# Side-chain swaps in an antibody Fv against a winged helix-turn-helix protein

The target was a winged helix-turn-helix domain-containing protein from Bacteroidales.

Target sequence: MIKSDIGINAGVIWQLLSEKGQIFIVELAELTRYSDFHLALALGWLAREDKIRFEYIDGDLYAKLNQLSSEMYY

Starting Fv, numbered sequentially along each chain: VH: QVQLVQSGAEVKKPGSSVKVSCKASGGTARYPYFSWVRQAPGQGLEWMGRILTLLGVTNYAQKFQGRVTITADKSTSTAYMELSSLRSEDTAVYYCARTDLGRRRSKGGLAYWGQGTLVTVSS VL: DIQMTQSPSSVSASVGDRVTITCRASQGISNRLAWYQQTPGKAPKLLIYAASSLESGVPSRFSGSGSGTDFTLTISSLQPEDFATYYCQQHASSTSTFGPGTKVDIK

Backbone model:
């Protein structure tokens, strides 16, 4: 897998999280059908860019959208 | 139905380590939690930790942090628990257990249990 | 880690009795609470998950209630096979905790 593919996979996960806000990490694996390896790389990409965080909610691990610092226009 | 089969009983000396295996069969869940629970003679249940086989995410009870290592091999559907620096108070039956997962969260309860593995720590 | 207590520690009861066991968490755990039955020499058996949901194959005389910090397991009419130790378990955080157990004895 080359670096550009990791960025593409991260974009797909970002879109899913933009729609849902937070997703159980197992649900992410099932929605994307990414391998564990590719899922980890894409999540790491998003976490390094501070676009997501990981949080335990009622005992389960979720990927959660960070509060965006980007501007919203009227 | 899911069946969990654990490795056999072990006798260990203080200061050594033990590694117990737990093989799952018959289920279709892709990313189960495997949990480890022990019970000393005449005592209650004590949760040790778990692994989510997706990405190998582990969580350990504070009491065992630093002494327990839980791993899994997805290709064989087998989880392992290793406990180091054994003492006599670690003599117990060690159970593995699994939680069913729903789409958006786990069900939470430990629905499936192994038969238990007696680990005896004595000089 | 979240602490769990159970009450009573033991109870003597007869076949046909209604038995009530309580479990308390040191902080709110919503409904992330399970109940188990264990007979001597055997692995625990899941009875109730999500505080009140009956596990498949478990008799309807078992019921669970509660949310937050206080939870109850009820056996409406005790049967001979119900003499066992009962444990609650929270799974509301990254770690889990069992209660100390309640032994239900004959008589």
């Amino acid at each position: 897998m080359i670096k550009s593919d990791i960025g593409i996979n991260a974009g797909v996960i970002w879109q899913l999280l933009s729609e849902k806000g937070q997703i159980f990490i197992v649900e992410l694996a099932e929605l994307t059908r990414y391998s564990d390896f590719h899922l980890a790389l894409a999540l790491g990409w998003l976490a390094r860019e501070d676009k997501i965080r990981f949080e335990y909610i009622d005992g389960d691990l979720y990927a959660k959208l960070n509060q965006l610092s980007s501007e919203m226009y009227y | 139905q899911v069946q969990l089969v654990q490795s056999g009983a072990e006798v260990k000396k203080p200061g050594s380590s033990v590694k117990v295996s737990c093989k799952a069969s018959g289920g279709t869940a892709r990313y189960p939690y495997f949990s480890w629970v022990r019970q000393a003679p005449g005592q209650g249940l004590e949760w040790m930790g778990r692994i989510l086989t997706l990405l190998g995410v582990t969580n350990y009870a504070q009491k065992f942090q630093g002494r327990v290592t839980i791993t899994a091999d997805k290709s064989t559907s087998t989880a392992y628990m290793e406990l180091s620096s054994l003492r006599s108070e670690d003599t117990a039956v060690y159970y593995c257990a699994r939680t069913d997962l729903g789409r958006r969260r786990s069900k939470g309860g430990l629905a499936y249990w192994g038969q238990g593995t007696l680990v005896t720590v004595s000089s | 880690d979240i602490q769990m207590t159970q009450s009573p520690s033991s109870v003597s009861a007869s076949v046909g009795d209604r038995v009530t066991i309580t479990c308390r968490a040191s902080q709110g755990i919503s409904n992330r609470l399970a109940w188990y039955q264990q007979t001597p020499g055997k692995a625990p058996k899941l009875l109730i998950y999500a505080a009140s949901s009956l596990e498949s194959g478990v008799p309807s005389r078992f019921s669970g209630s509660g949310s937050g910090t206080d939870f109850t397991l009820t056996i409406s009419s005790l049967q001979p096979e119900d003499f066992a130790t009962y444990y609650c378990q929270q799974h509301a955080s990254s770690t889990s905790t069992f209660g100390p157990g309640t032994k239900v004895d004959i008589k």

All structures and all effects on binding described here were computational estimates, not measurements.

## 1. Heavy V57I/R105K

The heavy V57I/R105K mutant was predicted to leave the antibody better able to bind the target. In CDR-H2, the larger isoleucine rested against target L61 as valine had, while in CDR-H3, lysine only grazed target F24, D60 and Y62, like arginine before it. Heavy L55 gained a backbone hydrogen bond to target D36, but the swapped residues' own contacts did not explain the gain. This mutant became the running best.

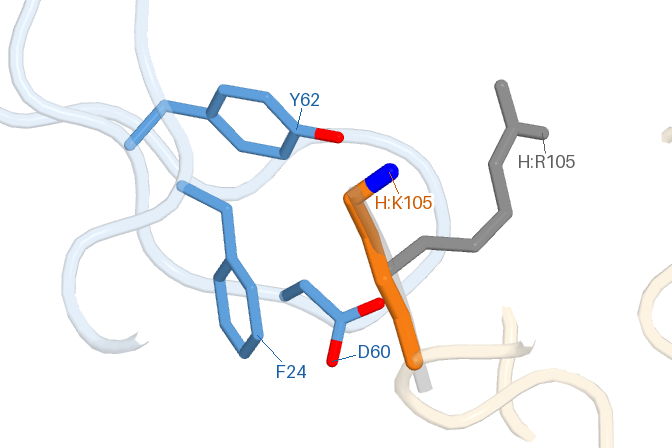
Heavy R105K beside target F24, D60 and Y62, with the old side chain gray, the new one orange and target residues blue. These views use one predicted model apiece and draw its polar contacts as dashes; the description keeps to bonds found in a majority of the models.

## 2. Heavy I57L and light S30G

With heavy I57L and light S30G, recognition of the target was expected to deteriorate. Leucine only brushed target L61, and glycine in CDR-L1 lost serine's hydrogen bond to target D58. A new salt bridge from light R32 to that aspartate apparently did not compensate, and neither swap was kept.

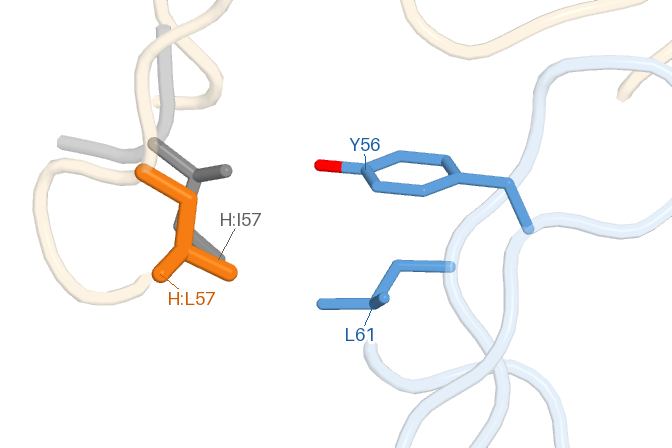
Heavy I57L with target Y56 and L61.

## 3. Heavy Y31F/L55D

Predicted binding by heavy Y31F/L55D trailed far behind that of the running best, and no reliable binding arrangement emerged. Heavy Y31 in CDR-H1 had hydrogen-bonded to target D36, and heavy L55 had packed against the same residue. Phenylalanine removed the hydroxyl, while aspartate would have set one negative charge beside another. Either could have caused the loss.

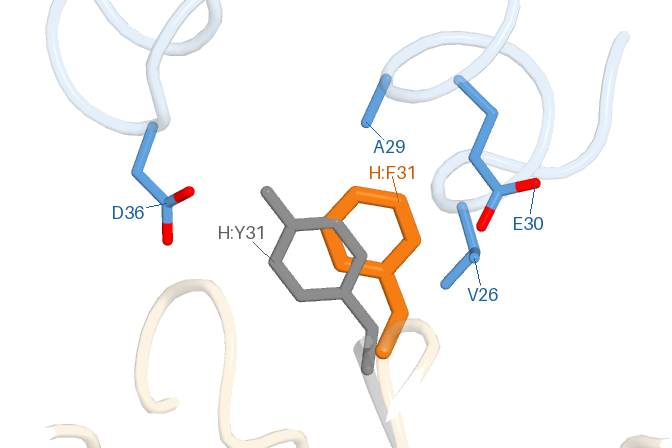
Heavy Y31F, overlaid on the earlier design's pose, with target V26, A29, E30 and D36.

## 4. Heavy L54W/L101M and light R32E

Heavy L54W/L101M with light R32E amounted to a large predicted setback, and the antibody could not be placed with confidence. Tryptophan may have been too bulky for the site of heavy L54 among target I25, V26, A29 and L39. Glutamate probably repelled target D58, whose backbone light R32 had hydrogen-bonded. The effect of methionine, replacing a leucine against target F24, could not be separated.

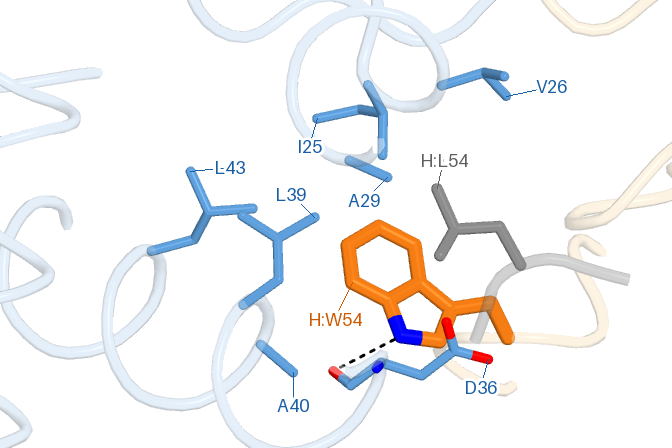
Heavy L54W with target I25, V26, A29, D36, L39, A40 and L43.

## 5. Heavy T53F/L54F

The heavy T53F/L54F mutant was modelled as less able to bind. Heavy F54 kept target I25 and A29 but exchanged V26 and L39 for D36, and heavy F53 lost threonine's marginal contact with that aspartate. Among the neighbors, heavy Y31 moved its hydrogen bond from target D36 to E30, heavy Y33 released target D60, and heavy L52 left target V26. The added rings appeared to shift the fit, and both were discarded.

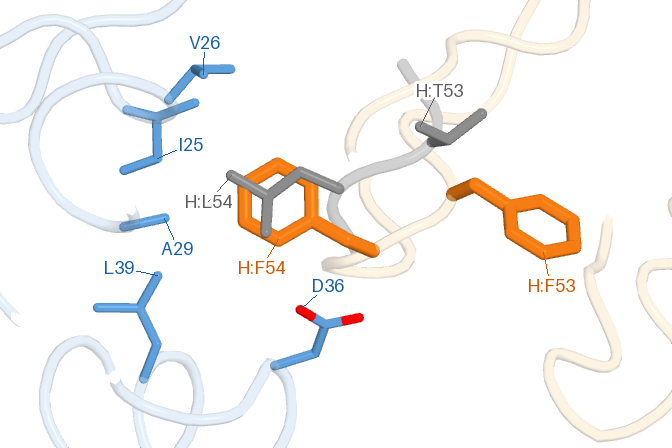
Heavy T53F/L54F with target I25, V26, A29, D36 and L39.

## 6. Heavy R50A/K105E

With heavy R50A/K105E, recognition was predicted to deteriorate sharply, and the bound geometry was uncertain. Alanine could not replace the hydrogen bond from heavy R50 in CDR-H2 to the backbone of target G59. Heavy K105 had only skimmed the surface, but glutamate there would have been near target D60, possibly adding repulsion.

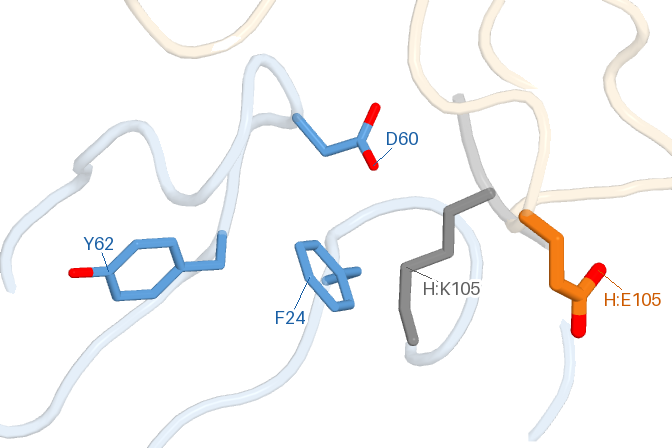
Heavy K105E with target F24, D60 and Y62.

## 7. Heavy P32A and light S30N

Computed binding by the mutant carrying heavy P32A and light S30N surpassed that of the running best. Neither proline nor alanine at heavy position 32 made a lasting contact, and light N30 hydrogen-bonded to target D58 just as serine had. The contacts therefore left the gain unexplained, although a more relaxed CDR-H1 or a better-placed hydrogen bond was possible. Both swaps were carried forward.

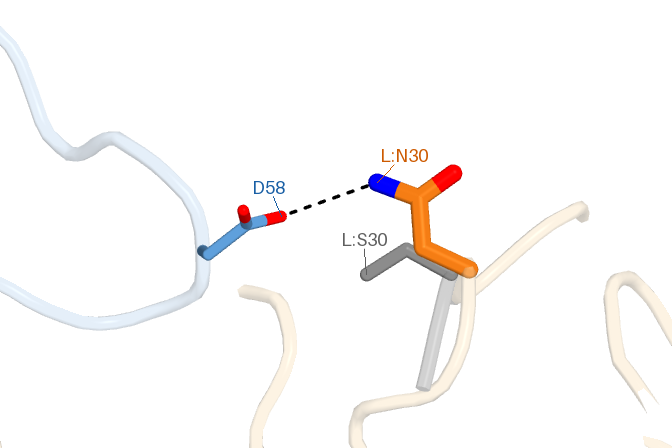
Light S30N with target D58.

## 8. Heavy Y31V/R50H and light N30K

For heavy Y31V/R50H with light N30K, the prediction was a major setback. Valine retained target V26 but lost tyrosine's packing on target A29 and hydrogen bond to D36. Histidine gave up the bond to the target G59 backbone. Heavy L52 and L54 also left target V26, and heavy Y33 lost its bond to target D60. Light K30 formed a salt bridge with target D58, but this favorable pairing did not rescue the mutant.

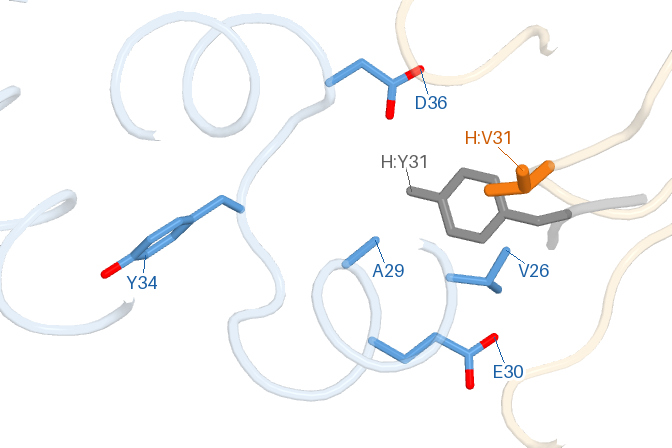
Heavy Y31V with target V26, A29, E30, Y34 and D36.

## 9. Heavy Y31L/R50N

Heavy Y31L/R50N was expected to leave the antibody far less able to bind. Leucine lay against target V26 and E30 but could not hydrogen-bond to D36, and asparagine made no persistent contact. Heavy R30 gained a salt bridge with target D36 and a bond to the target Y34 backbone. As in mutant 8, shorter side chains at heavy positions 31 and 50 forfeited their hydrogen bonds, a plausible common cause.

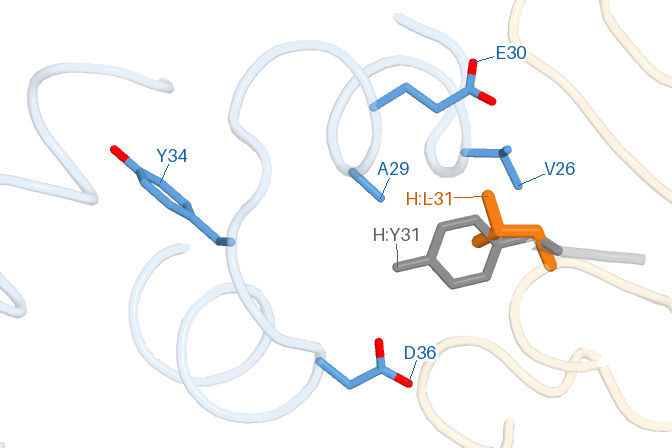
Heavy Y31L with target V26, A29, E30, Y34 and D36.

## 10. Heavy L55I/R103Y and light A92K

After heavy L55I/R103Y and light A92K, modelled recognition deteriorated. Isoleucine still packed against target D36 and A40 but lost the backbone hydrogen bond to D36. In CDR-H3, tyrosine contacted target E27 and L31, whereas the positive arginine had lain against acidic E27 and E30. Light K92 in CDR-L3 kept its backbone bond to target G59. Both it and heavy K105 formed salt bridges with target D58, while light N30 lost its bond there. The added charge pairing apparently did not offset the losses.

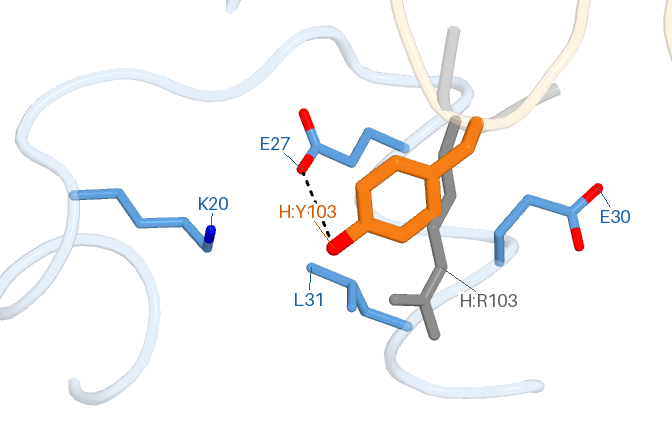
Heavy R103Y with target K20, E27, E30 and L31.

## 11. Heavy L55R/L101F

Predicted binding by heavy L55R/L101F fell far short of the running best, with no dependable model of the complex. Heavy L55 had rested on target D36 and A40. Although arginine could in principle pair with the aspartate, its charge may have suited the adjoining nonpolar surface poorly. Phenylalanine might also have crowded target F24 and V26, where heavy L101 had fitted.

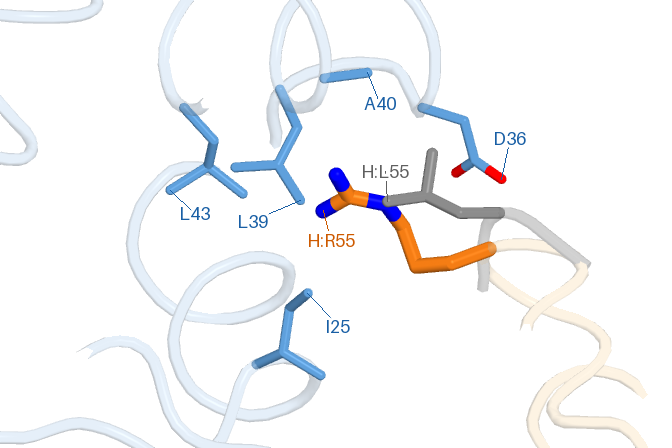
Heavy L55R, overlaid on the earlier design's pose, with target I25, D36, L39, A40 and L43.

## 12. Heavy L55F/R104G/K105V

The computed result for heavy L55F/R104G/K105V was an improvement. Phenylalanine kept the packing on target D36 and A40 and extended it to I25, L39 and L43, covering more hydrophobic helical surface, though without the backbone hydrogen bond. Heavy G104 touched the target only lightly, as arginine had, and heavy V105 lost lysine's contact with target F24.

Elsewhere, heavy R30 gained hydrogen bonds to the backbone of target A29 and Y34, while heavy L54 left target A29 and heavy I57 left target L61. The ring's broader packing was a likely contributor, but no mutant isolated it. All three swaps entered the running best.

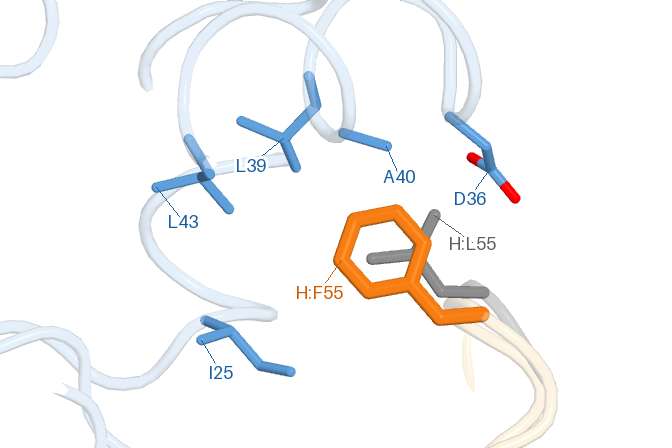
Heavy L55F with target I25, D36, L39, A40 and L43.

## 13. Heavy Y31W/N59R/G104S

The heavy Y31W/N59R/G104S mutant was predicted to be much less able to bind, and its placement on the target was unresolved. Tryptophan enlarged the ring against target V26, A29 and D36 and lacked tyrosine's hydroxyl. The long arginine may have disrupted the hydrogen bond from heavy N59 to target Y56, and serine may have restricted CDR-H3.

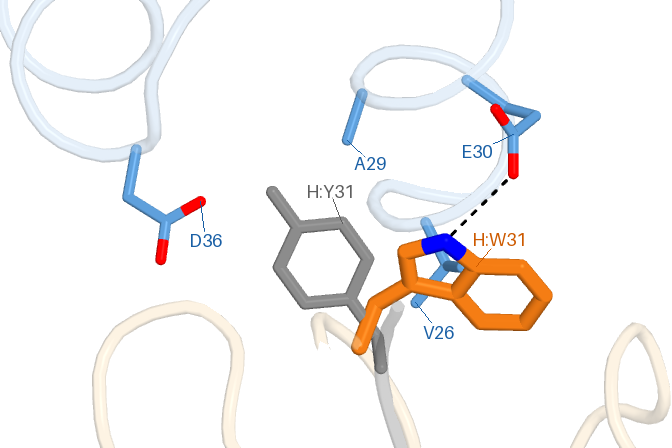
Heavy Y31W with target V26, A29, E30 and D36.

## 14. Heavy Y31P/L52Y

With heavy Y31P/L52Y, recognition was expected to worsen greatly, and no convincing complex was obtained. Proline offered neither tyrosine's aromatic surface nor its hydrogen bond to target D36. At heavy position 52, tyrosine was perhaps too large or too polar for leucine's place against target I25 and V26.

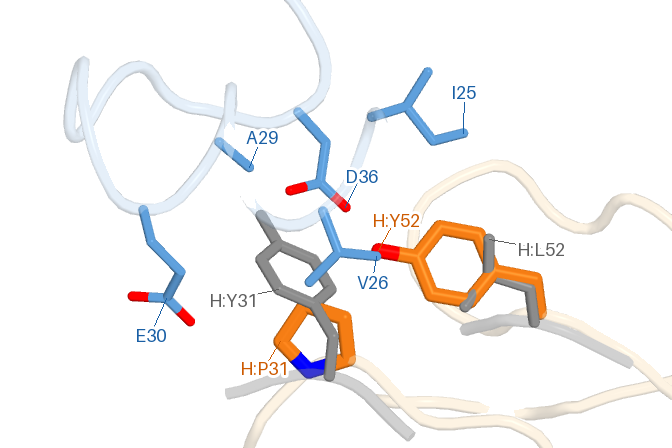
Heavy Y31P/L52Y, overlaid on the earlier design's pose, with target I25, V26, A29, E30 and D36.

## 15. Heavy R30N/L54K/L101I

Modelled binding by heavy R30N/L54K/L101I lagged far behind that of the running best. Asparagine lost the bonds to the backbone of target A29 and Y34. Lysine formed a salt bridge with target D36 but abandoned I25, V26 and L39, and neighboring heavy F55 came away from target D36, A40 and L43. Isoleucine preserved the contacts with target F24 and V26, so the other two swaps seemed the likelier causes.

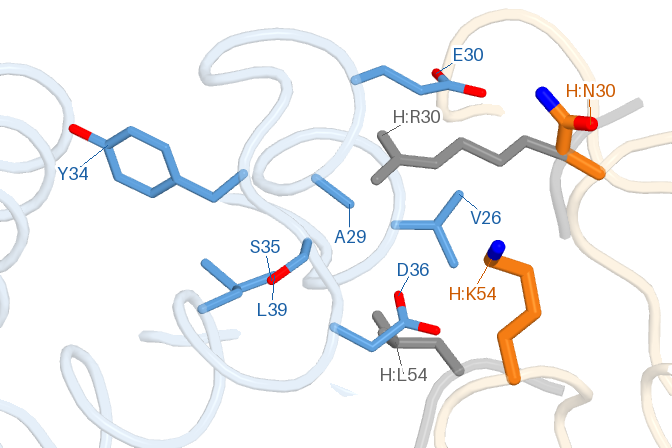
Heavy R30N/L54K with target V26, A29, E30, Y34, S35, D36 and L39.

## 16. Heavy L52I/G104S/S106G

Heavy L52I/G104S/S106G was a large computed setback. Isoleucine held target I25 but lost V26, and heavy F55 lost target I25. In CDR-H3, heavy G106 bonded to target D60 through its backbone in place of the serine side chain, and heavy S104 added a bond to the same residue. With that aspartate still engaged, poorer hydrophobic fit or altered loop flexibility may have been responsible.

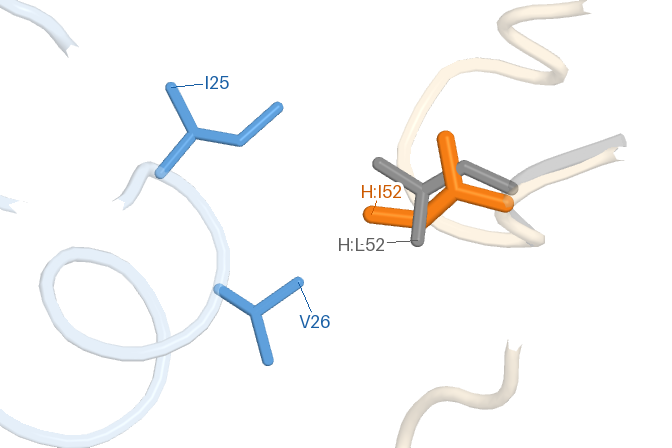
Heavy L52I with target I25 and V26.

## 17. Heavy Y33N/G104R

Heavy Y33N/G104R was predicted to leave the antibody far less able to bind. Asparagine in CDR-H1 kept tyrosine's hydrogen bond to target D60 and added one to the target G59 backbone, while arginine found no stable partner. However, heavy R30 lost its bonds to target A29 and Y34, and heavy L101 left target V26. The swaps may have unsettled the surrounding loops, and neither was retained.

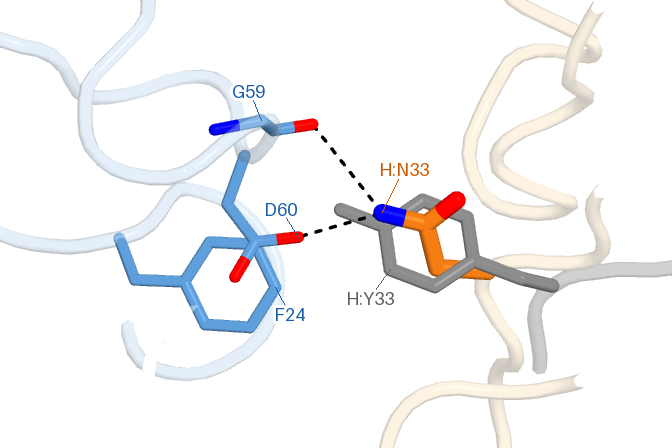
Heavy Y33N with target F24, G59 and D60.

## Final design and target preferences

The best design overall was mutant 12, which carried heavy P32A/L55F/V57I/R104G/R105V and light S30N relative to the start. It was predicted to bind far better than the starting Fv, and its interface was modelled with confidence.

Final sequence: VH: QVQLVQSGAEVKKPGSSVKVSCKASGGTARYAYFSWVRQAPGQGLEWMGRILTLFGITNYAQKFQGRVTITADKSTSTAYMELSSLRSEDTAVYYCARTDLGRGVSKGGLAYWGQGTLVTVSS VL: DIQMTQSPSSVSASVGDRVTITCRASQGINNRLAWYQQTPGKAPKLLIYAASSLESGVPSRFSGSGSGTDFTLTISSLQPEDFATYYCQQHASSTSTFGPGTKVDIK

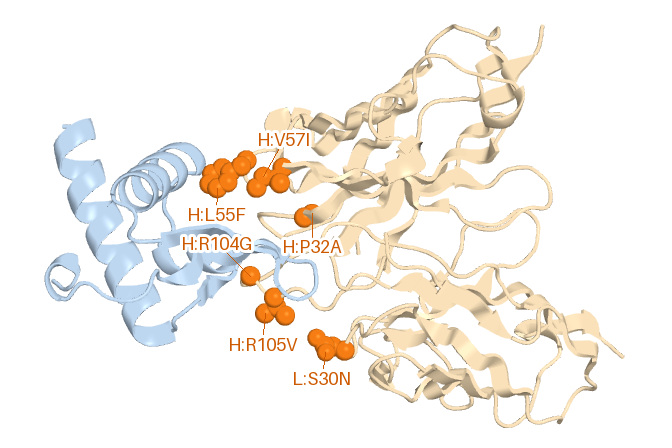
The final complex, with the target pale blue, the antibody pale orange and side chains that differ from the start as orange spheres.

The predictions favored a hydrophobic CDR-H2 against the target helices, with heavy L52, L54 and F55 covering target I25, V26, L39, A40 and L43. Beside them, heavy L101 lay on target F24 and V26. Tyrosine was preferred at heavy position 31, where it combined packing with a hydrogen bond to target D36, also the salt-bridge partner of heavy framework K74.

Around this core, the predictions favored hydrogen-bonding side chains. Heavy R30 and R50 reached the target backbone, heavy Y33 and S106 met target D60, heavy N59 met target Y56, and light N30 met target D58. Light R32, A92 and S94 added contacts with target D58, G59 and Y56, respectively.

Disfavored mutants put charge at heavy position 54 or 55, placed aromatic rings at heavy 52 or 54, introduced acids near target D36, D58 or D60, or replaced heavy Y31 or R50. New salt bridges did not make up for lost packing and hydrogen bonds. Because every mutant combined swaps, these preferences for individual positions remained inferences.